# Reading a nanobody interface, replacement by replacement

The target, an MmcQ/YjbR family DNA-binding protein from Dialister: MRYGDRPDFPWRKYPGYGVFRNHENKKWYGIIVAIPKNKLDGRKDGAVIEVINVKIPPEKGKKFCGTEGIYPAWHMNKKSWVSLILDDTLPDGQIMEFLDESYRLTQKKKSGSKQDTAPHTWIIPANPYYYDIISAFRKTDVVEWKQAGHIEKGDTVYMYMAAPYSAILYRCEAVEVDIPCRKEDKKRERYCMRIRRNKTYDRSFCPLSEMRKRGVPGVRGLRTITAELKRYLDEAK

The starting nanobody: EVQLVESGGGVVQPGGSLRLSCVASRITFSNNFMAWYRQTPGNQRDWLATIMGFGGTMYADSVKGRFTVSRDNAKNTVYLQMNSLRPEDTALYYCRDEQDNYWGQGTLVTVSS

Folding the sequences together gives this model.
Amino acid sequence: MRYGDRPDFPWRKYPGYGVFRNHENKKWYGIIVAIPKNKLDGRKDGAVIEVINVKIPPEKGKKFCGTEGIYPAWHMNKKSWVSLILDDTLPDGQIMEFLDESYRLTQKKKSGSKQDTAPHTWIIPANPYYYDIISAFRKTDVVEWKQAGHIEKGDTVYMYMAAPYSAILYRCEAVEVDIPCRKEDKKRERYCMRIRRNKTYDRSFCPLSEMRKRGVPGVRGLRTITAELKRYLDEAK
Amino acid sequence: EVQLVESGGGVVQPGGSLRLSCVASRITFSNNFMAWYRQTPGNQRDWLATIMGFGGTMYADSVKGRFTVSRDNAKNTVYLQMNSLRPEDTALYYCRDEQDNYWGQGTLVTVSS
Repeated sequence: MRYGDRPDFPWRKYPGYGVFRNHENKKWYGIIVAIPKNKLDGRKDGAVIEVINVKIPPEKGKKFCGTEGIYPAWHMNKKSWVSLILDDTLPDGQIMEFLDESYRLTQKKKSGSKQDTAPHTWIIPANPYYYDIISAFRKTDVVEWKQAGHIEKGDTVYMYMAAPYSAILYRCEAVEVDIPCRKEDKKRERYCMRIRRNKTYDRSFCPLSEMRKRGVPGVRGLRTITAELKRYLDEAK
Repeated sequence: EVQLVESGGGVVQPGGSLRLSCVASRITFSNNFMAWYRQTPGNQRDWLATIMGFGGTMYADSVKGRFTVSRDNAKNTVYLQMNSLRPEDTALYYCRDEQDNYWGQGTLVTVSS
């Protein structure tokens, strides 16, 4: 074992799943699974085989297509993982090269965010069919909104307006949080926040298509923002 | 940055049901294995259920038959449907991205008469 690791078997009733974790960050760099061969290669042989799924650089995913013994990953993201057959089809040295690269991919040092000391930035969806926020912001800069649990005072909150706008229309700041909401639904209490609009965008400036170019494919609930999209939104005059 | 946000916790009577949600905030949706854990004060987090990228599921014996994990990849959301709840199910419930080792902050479930 090159890294001193032994696989974990985290699911006792499912002993065919052995997981290799980077000790420092607990990320998976390999998982052994037993699967029917025909699920990998689309042929007729349904014999159960062992594979190891390993991470690959996403840009190299298609490079391995067509190599006997290497398949798009079973039950995992096929752009960033591949399945390697463990039946002598692949030389052990080749399997180890894949494991080494997978391990290195778990070591990637994202710049640890310094955002522990800075306000966070969020996107929330708004459906104009259910609440006319546009009319509300014509009357006042501050509105009350249902609070998503991670938003704190001082955080930036972009409002993505759903169809027919399908665009970010507002930049806001959370100016008050943890406000007990009125009990419109008697099943449980929810908290509200007050958000202050500090910027209005033209509806053509940041539609969903511009968001996708910058790594935000959609807004279905509270989410964080990419640095690229934040820069774009901050550049607006 | 990946962020997991649980919701749907609350107070329920024995025999009742709750549905928990976990929304993943990601630049690109990935089909990672997602899991639910729970924790009572002074104890380790207990694994409950795991859902694979394309819908295969695994359950701990303590919840098999009562809890159902599911996912909606288009919504970046994982669910835990909890039925036939017992006082012993009272805990803080966590969502986890198993592959990249991200945890949510948890949502409290209280089962009491």

Numbering is sequential along each chain, not by an antibody scheme. All structures and binding changes are computed predictions, not measurements.

The site is rich in aromatic and basic residues. Initially, the binder's CDR1 and CDR2 cover target Trp11, Tyr14, Tyr17 and His75, while CDR3 meets Arg21, Trp28 and Met76. Each mutant is built on and compared with the incumbent, the best design so far.

## F54K

Does F54K tend to improve or spoil binding?

Result: It is predicted to do neither. Binder Phe54 in CDR2 rests against target His75 and Lys78. In a shifted pose, lysine gives up that packing and sits near the like-charged Lys78, so the contacts leave the tolerance unexplained. The incumbent stays.

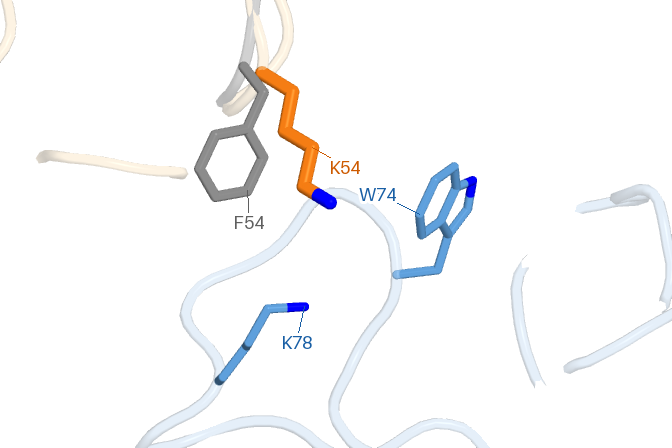
F54K near target Trp74 and Lys78, old binder overlaid on the new pose, with the old side chain gray, the new one orange and target residues blue. The close-ups each come from a single predicted structure, whose polar contacts are dashed; the text counts only contacts that most of the models share.

## N31D

Is N31D likely to hurt the interaction?

Result: No, predicted binding stays about the same. Binder Asn31 in CDR1 only grazes target His75, Met76 and Asn77. The similarly sized aspartate packs against Asn77 as the pose shifts, but finds no charged partner. It is not kept.

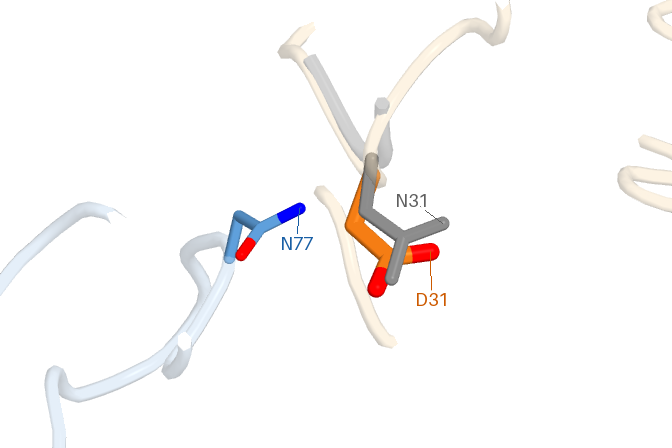
N31D near target Asn77, old binder overlaid on the new pose.

## S30D, M52L and M58D

Do S30D, M52L and M58D leave binding unchanged?

Result: No, predicted binding falls sharply. In the incumbent, binder Ser30 brushes target Asn77, Met52 contacts Tyr17 and His75, and Met58 lies against Trp11, Tyr14 and Tyr17. Changing both CDR2 methionines may disturb this aromatic patch, but the mutant cannot be placed reliably and no single replacement can be blamed.

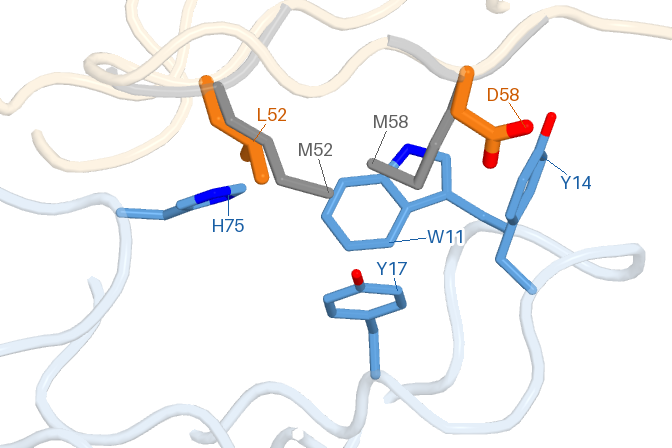
M58D and M52L overlaid on the earlier pose, with target Trp11, Tyr14, Tyr17 and His75.

## G53V and E98K

How do G53V and E98K rate as modifications?

Result: Very harmful, by prediction, with no dependable pose. Binder Gly53 normally shares a backbone hydrogen bond with target His75, while Glu98 in CDR3 contacts Trp28 and forms a salt bridge with Arg21. Valine could strain the CDR2 loop, and lysine could repel Arg21. Neither is kept.

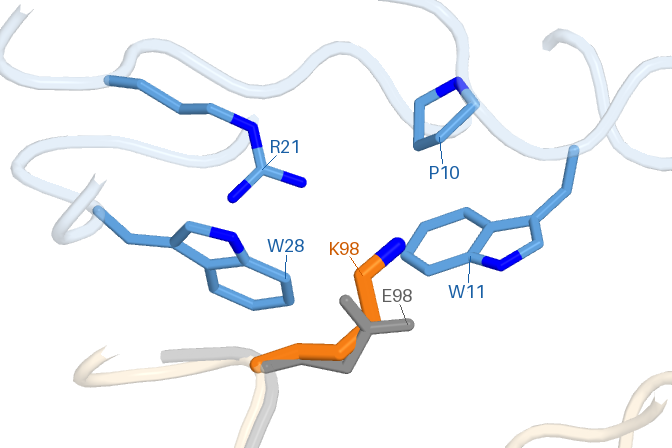
E98K overlaid on the earlier pose, with target Pro10, Trp11, Arg21 and Trp28.

## Q99V

Would you expect Q99V to improve or spoil binding?

Result: It is predicted to improve it. Like glutamine, binder Val99 makes a backbone hydrogen bond with target Trp28 and packs against Trp28 and Met76, but it also reaches Trp81. A compact nonpolar side chain plausibly suits these hydrophobic neighbours better than an amide.

The pose shifts, bringing binder Phe33 against Met76 and breaking the Gly53 hydrogen bond and Glu98 salt bridge. This mutant becomes the incumbent.

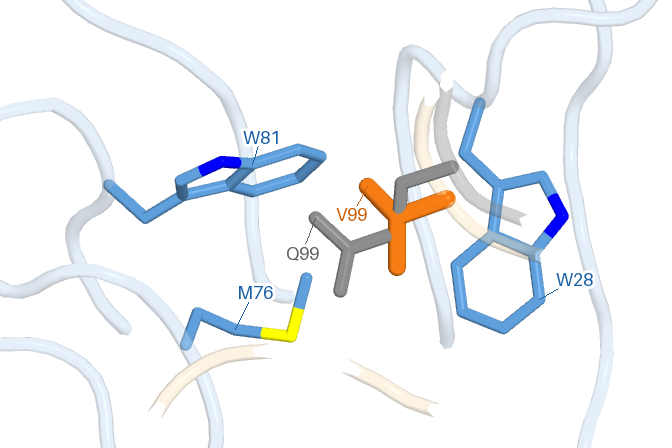
Q99V with target Trp28, Met76 and Trp81.

## N31D and M52F

Are N31D and M52F likely to hurt the interaction?

Result: Yes, predicted binding weakens. Binder residue 31 touches target Met76 and Asn77 both before and after, and Phe52 adds His75 to methionine's contact with Tyr17. These contacts do not account for the decline. The incumbent stays.

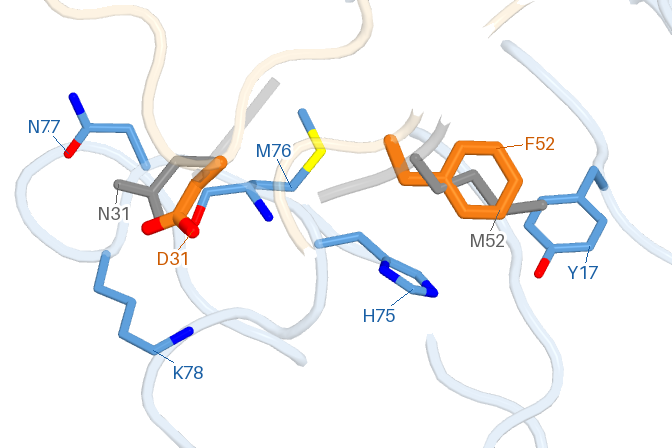
N31D and M52F with target Tyr17, His75, Met76, Asn77 and Lys78.

## F54Y and E98R

Is binding unchanged by F54Y and E98R?

Result: No, it is predicted to drop steeply, and no convincing pose emerges. In the incumbent, binder Phe54 meets target Trp74 and His75, and Glu98 lies against Trp28. Tyrosine adds only a hydroxyl, whereas arginine reverses a charge near target Arg21. That makes E98R the likelier cause, though it is not isolated. Both are dropped.

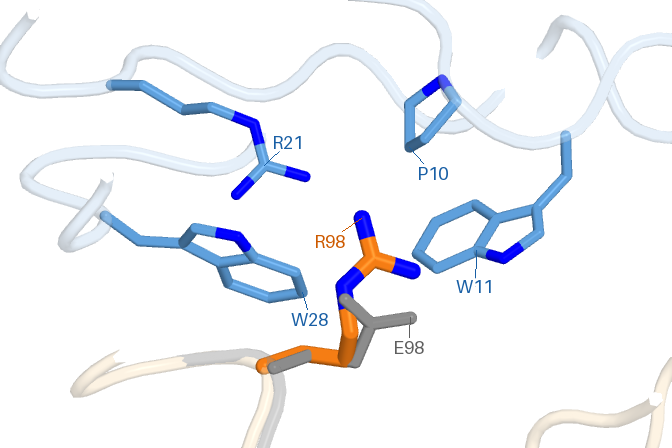
E98R overlaid on the earlier pose, with target Pro10, Trp11, Arg21 and Trp28.

## T57S and N101V

How would you rate T57S with N101V?

Result: Harmful, according to the prediction. Binder residue 57 in CDR2 only skims target Tyr14 either way. In CDR3, Val101 retains asparagine's packing against Lys26 but cannot supply its hydrogen bond to the Asn25 backbone. That loss may explain the decline, although the pose also shifts. The incumbent stays.

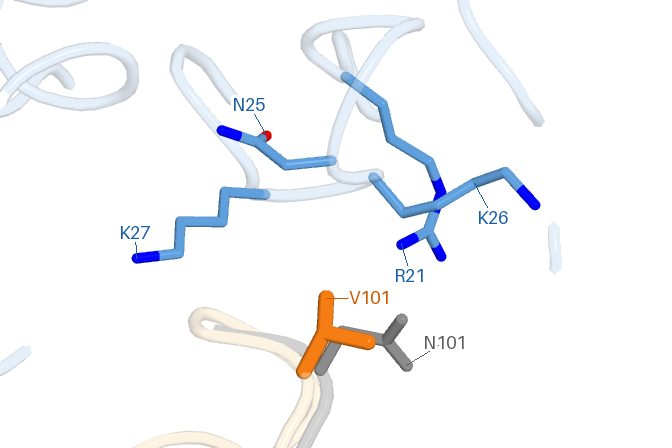
N101V with target Arg21, Asn25, Lys26 and Lys27, old binder overlaid on the new pose.

## E98Y

Does E98Y tend to improve or spoil binding?

Result: It is predicted to spoil it badly, leaving no trustworthy pose. This time binder position 98 changes alone. Glutamate packs against target Trp28 and hydrogen-bonds to it through the backbone. With lysine, arginine and tyrosine all appearing in much weaker mutants, the position probably prefers a modestly sized acid near target Arg21, even without a direct salt bridge. Glu98 stays.

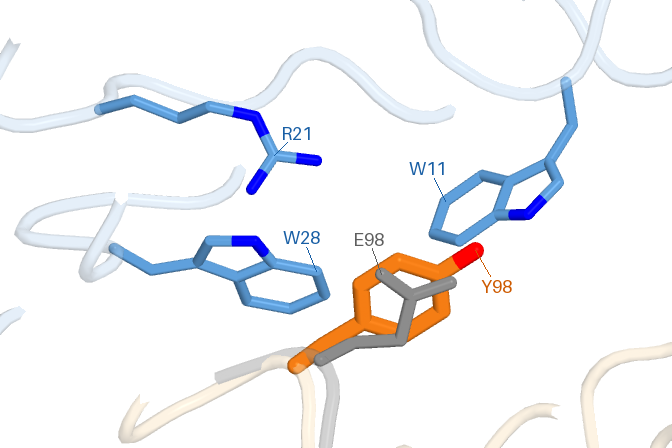
E98Y overlaid on the earlier pose, with target Trp11, Arg21 and Trp28.

## M52F and M58D

Is combining M52F with M58D likely to hurt the interaction?

Result: No, it is predicted to help. Binder Met52 touches only target Tyr17, whereas Phe52 spans Trp11, Tyr14 and Tyr17, the trio Met58 previously covered. Asp58 packs against Trp11 and Lys13 and hydrogen-bonds to the backbone of Arg12 and Lys13. As the pose shifts, binder Phe54 gains Tyr14 and Tyr17, and binder Asp61 switches its salt bridge from Lys13 to Arg12.

Each replacement has appeared in a weaker mutant, so they may be complementary, with the ring covering the aromatics while the acid engages the loop. This is the new incumbent.

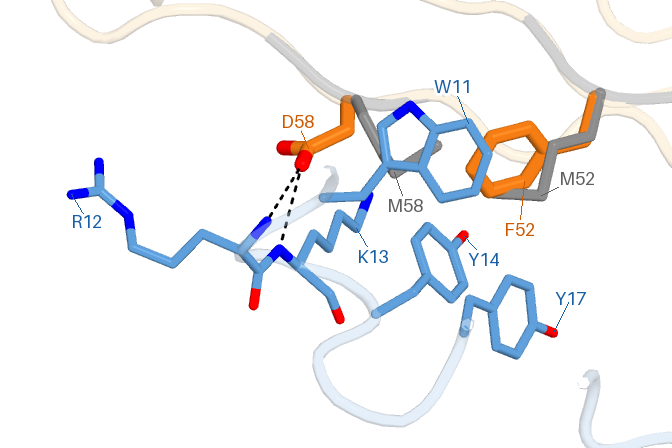
M58D and M52F with target Trp11, Arg12, Lys13, Tyr14 and Tyr17, old binder overlaid on the new pose.

## F33N, T57R and D100G

Do F33N, T57R and D100G leave binding unchanged?

Result: No, predicted binding goes far down, and the mutant's placement is uncertain. In the incumbent, binder Phe33 nestles among target Trp11, Trp28, Ile31 and Met76. Thr57 grazes Lys13 and Tyr14, while Asp100 has a backbone hydrogen bond to Lys27 and a salt bridge with Lys55. Losing the ring, losing the acid or adding positive charge near Lys13 could each contribute. None is kept.

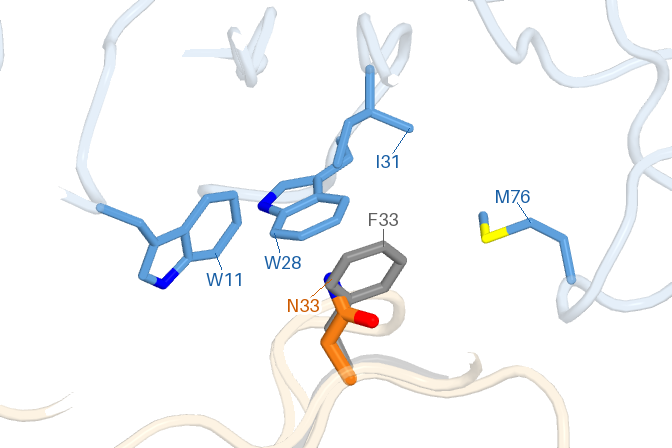
F33N overlaid on the earlier pose, with target Trp11, Trp28, Ile31 and Met76.

## F54R

How does F54R rate as a modification?

Result: Neutral, by prediction. Binder Arg54 loses phenylalanine's contacts with target Tyr14 and Tyr17 but keeps Trp74 and His75. In the shifted pose, its backbone hydrogen-bonds to His75, which binder Phe52 now also touches. Gains and losses seem to balance, and the incumbent stays.

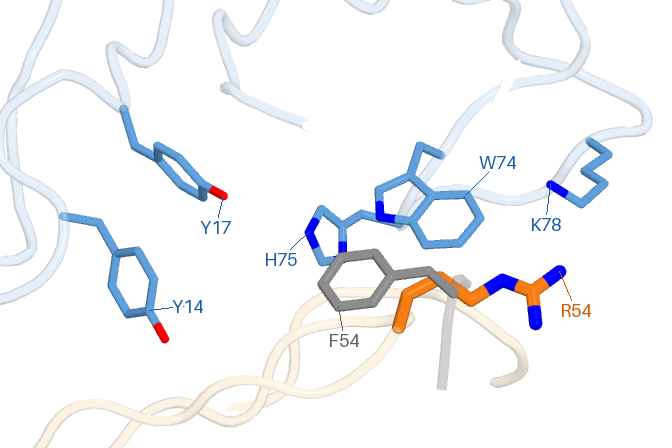
F54R with target Tyr14, Tyr17, Trp74, His75 and Lys78.

## N31D, T50I and F54K

Do N31D, T50I and F54K together improve or spoil binding?

Result: They are predicted to improve it. Where binder Asn31 only brushes target Asn77, Asp31 packs against Met76 and shares a backbone hydrogen bond with it. Ile50 in CDR2 gives up threonine's hydrogen bond to Trp11 but still packs there. Lys54 leaves Tyr14 and Tyr17, keeps Trp74 and His75, and adds a backbone hydrogen bond to His75.

The pose shifts, binder Phe52 reaches His75, and Glu98 regains its salt bridge with Arg21. N31D and F54K were neutral alone in the starting design, but T50I is never isolated, so credit belongs to the set. All three enter the incumbent.

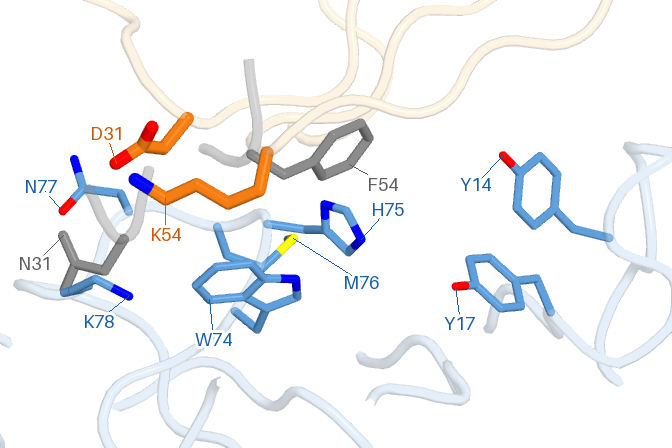
F54K and N31D with target Tyr14, Tyr17, Trp74, His75, Met76, Asn77 and Lys78.

## G53K and V99T

Are G53K and V99T likely to hurt the interaction?

Result: Yes, predicted binding suffers greatly. The binder adopts a different pose, with Lys53 against target His75, which glycine scarcely touches. Thr99 keeps valine's contacts with Trp28 but loses Met76 and Trp81. A hydroxyl may suit that hydrophobic patch poorly, or CDR2 may need glycine's flexibility. Neither replacement is kept.

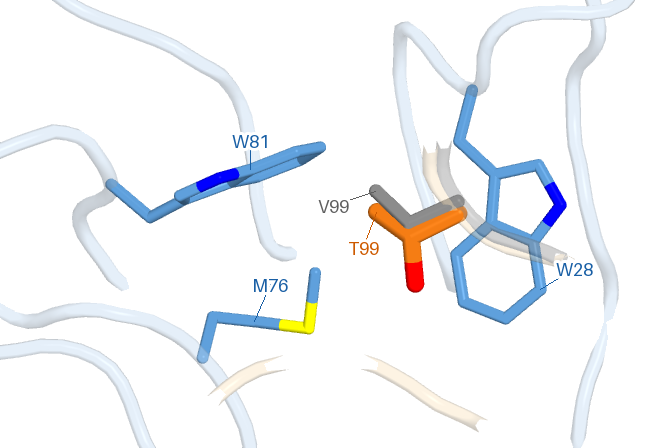
V99T with target Trp28, Met76 and Trp81, old binder overlaid on the new pose.

## What this target wants

The best design carries N31D, T50I, M52F, F54K, M58D and Q99V: EVQLVESGGGVVQPGGSLRLSCVASRITFSDNFMAWYRQTPGNQRDWLAIIFGKGGTDYADSVKGRFTVSRDNAKNTVYLQMNSLRPEDTALYYCRDEVDNYWGQGTLVTVSS

It is predicted to bind far better than the starting nanobody, with moderate confidence in the modelled interface.

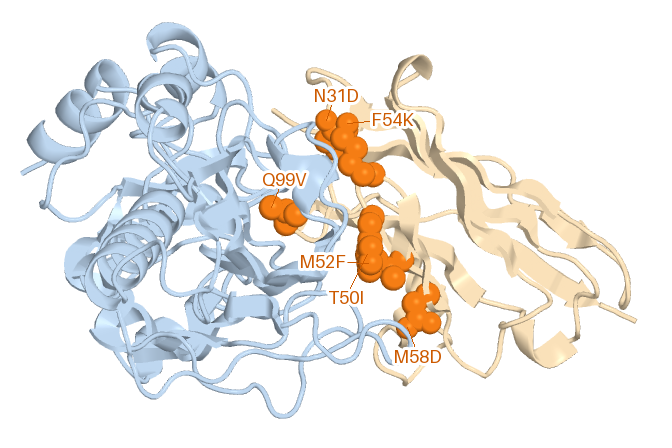
The final complex, target pale blue and binder pale orange, with side chains that differ from the start as orange spheres.

The predictions favor nonpolar cover for the target's aromatics: binder Phe33 between Trp11 and Trp28, Trp47 and Ile50 on Trp11, Phe52 across Trp11, Tyr14, Tyr17 and His75, and Val99 against Trp28, Met76 and Trp81. Only Val99 shows a benefit in isolation.

Around this core they favor acids facing basic regions: binder Asp58, paired with Phe52, at the Arg12–Lys13 backbone, Asp61 at Arg12, Glu98 at Arg21 and Asp100 at Lys55. Binder Asn101 adds a hydrogen bond to Asn25. Position 31 accepts asparagine or aspartate, depending on context, and position 54 tolerates phenylalanine, lysine or arginine.

Above all, the predictions argue against bulky or basic residues at binder position 98. Less firmly, since those replacements come in groups, they discourage enlarging Gly53, making positions 33 or 99 polar, and stripping the polar groups from Asp100 or Asn101.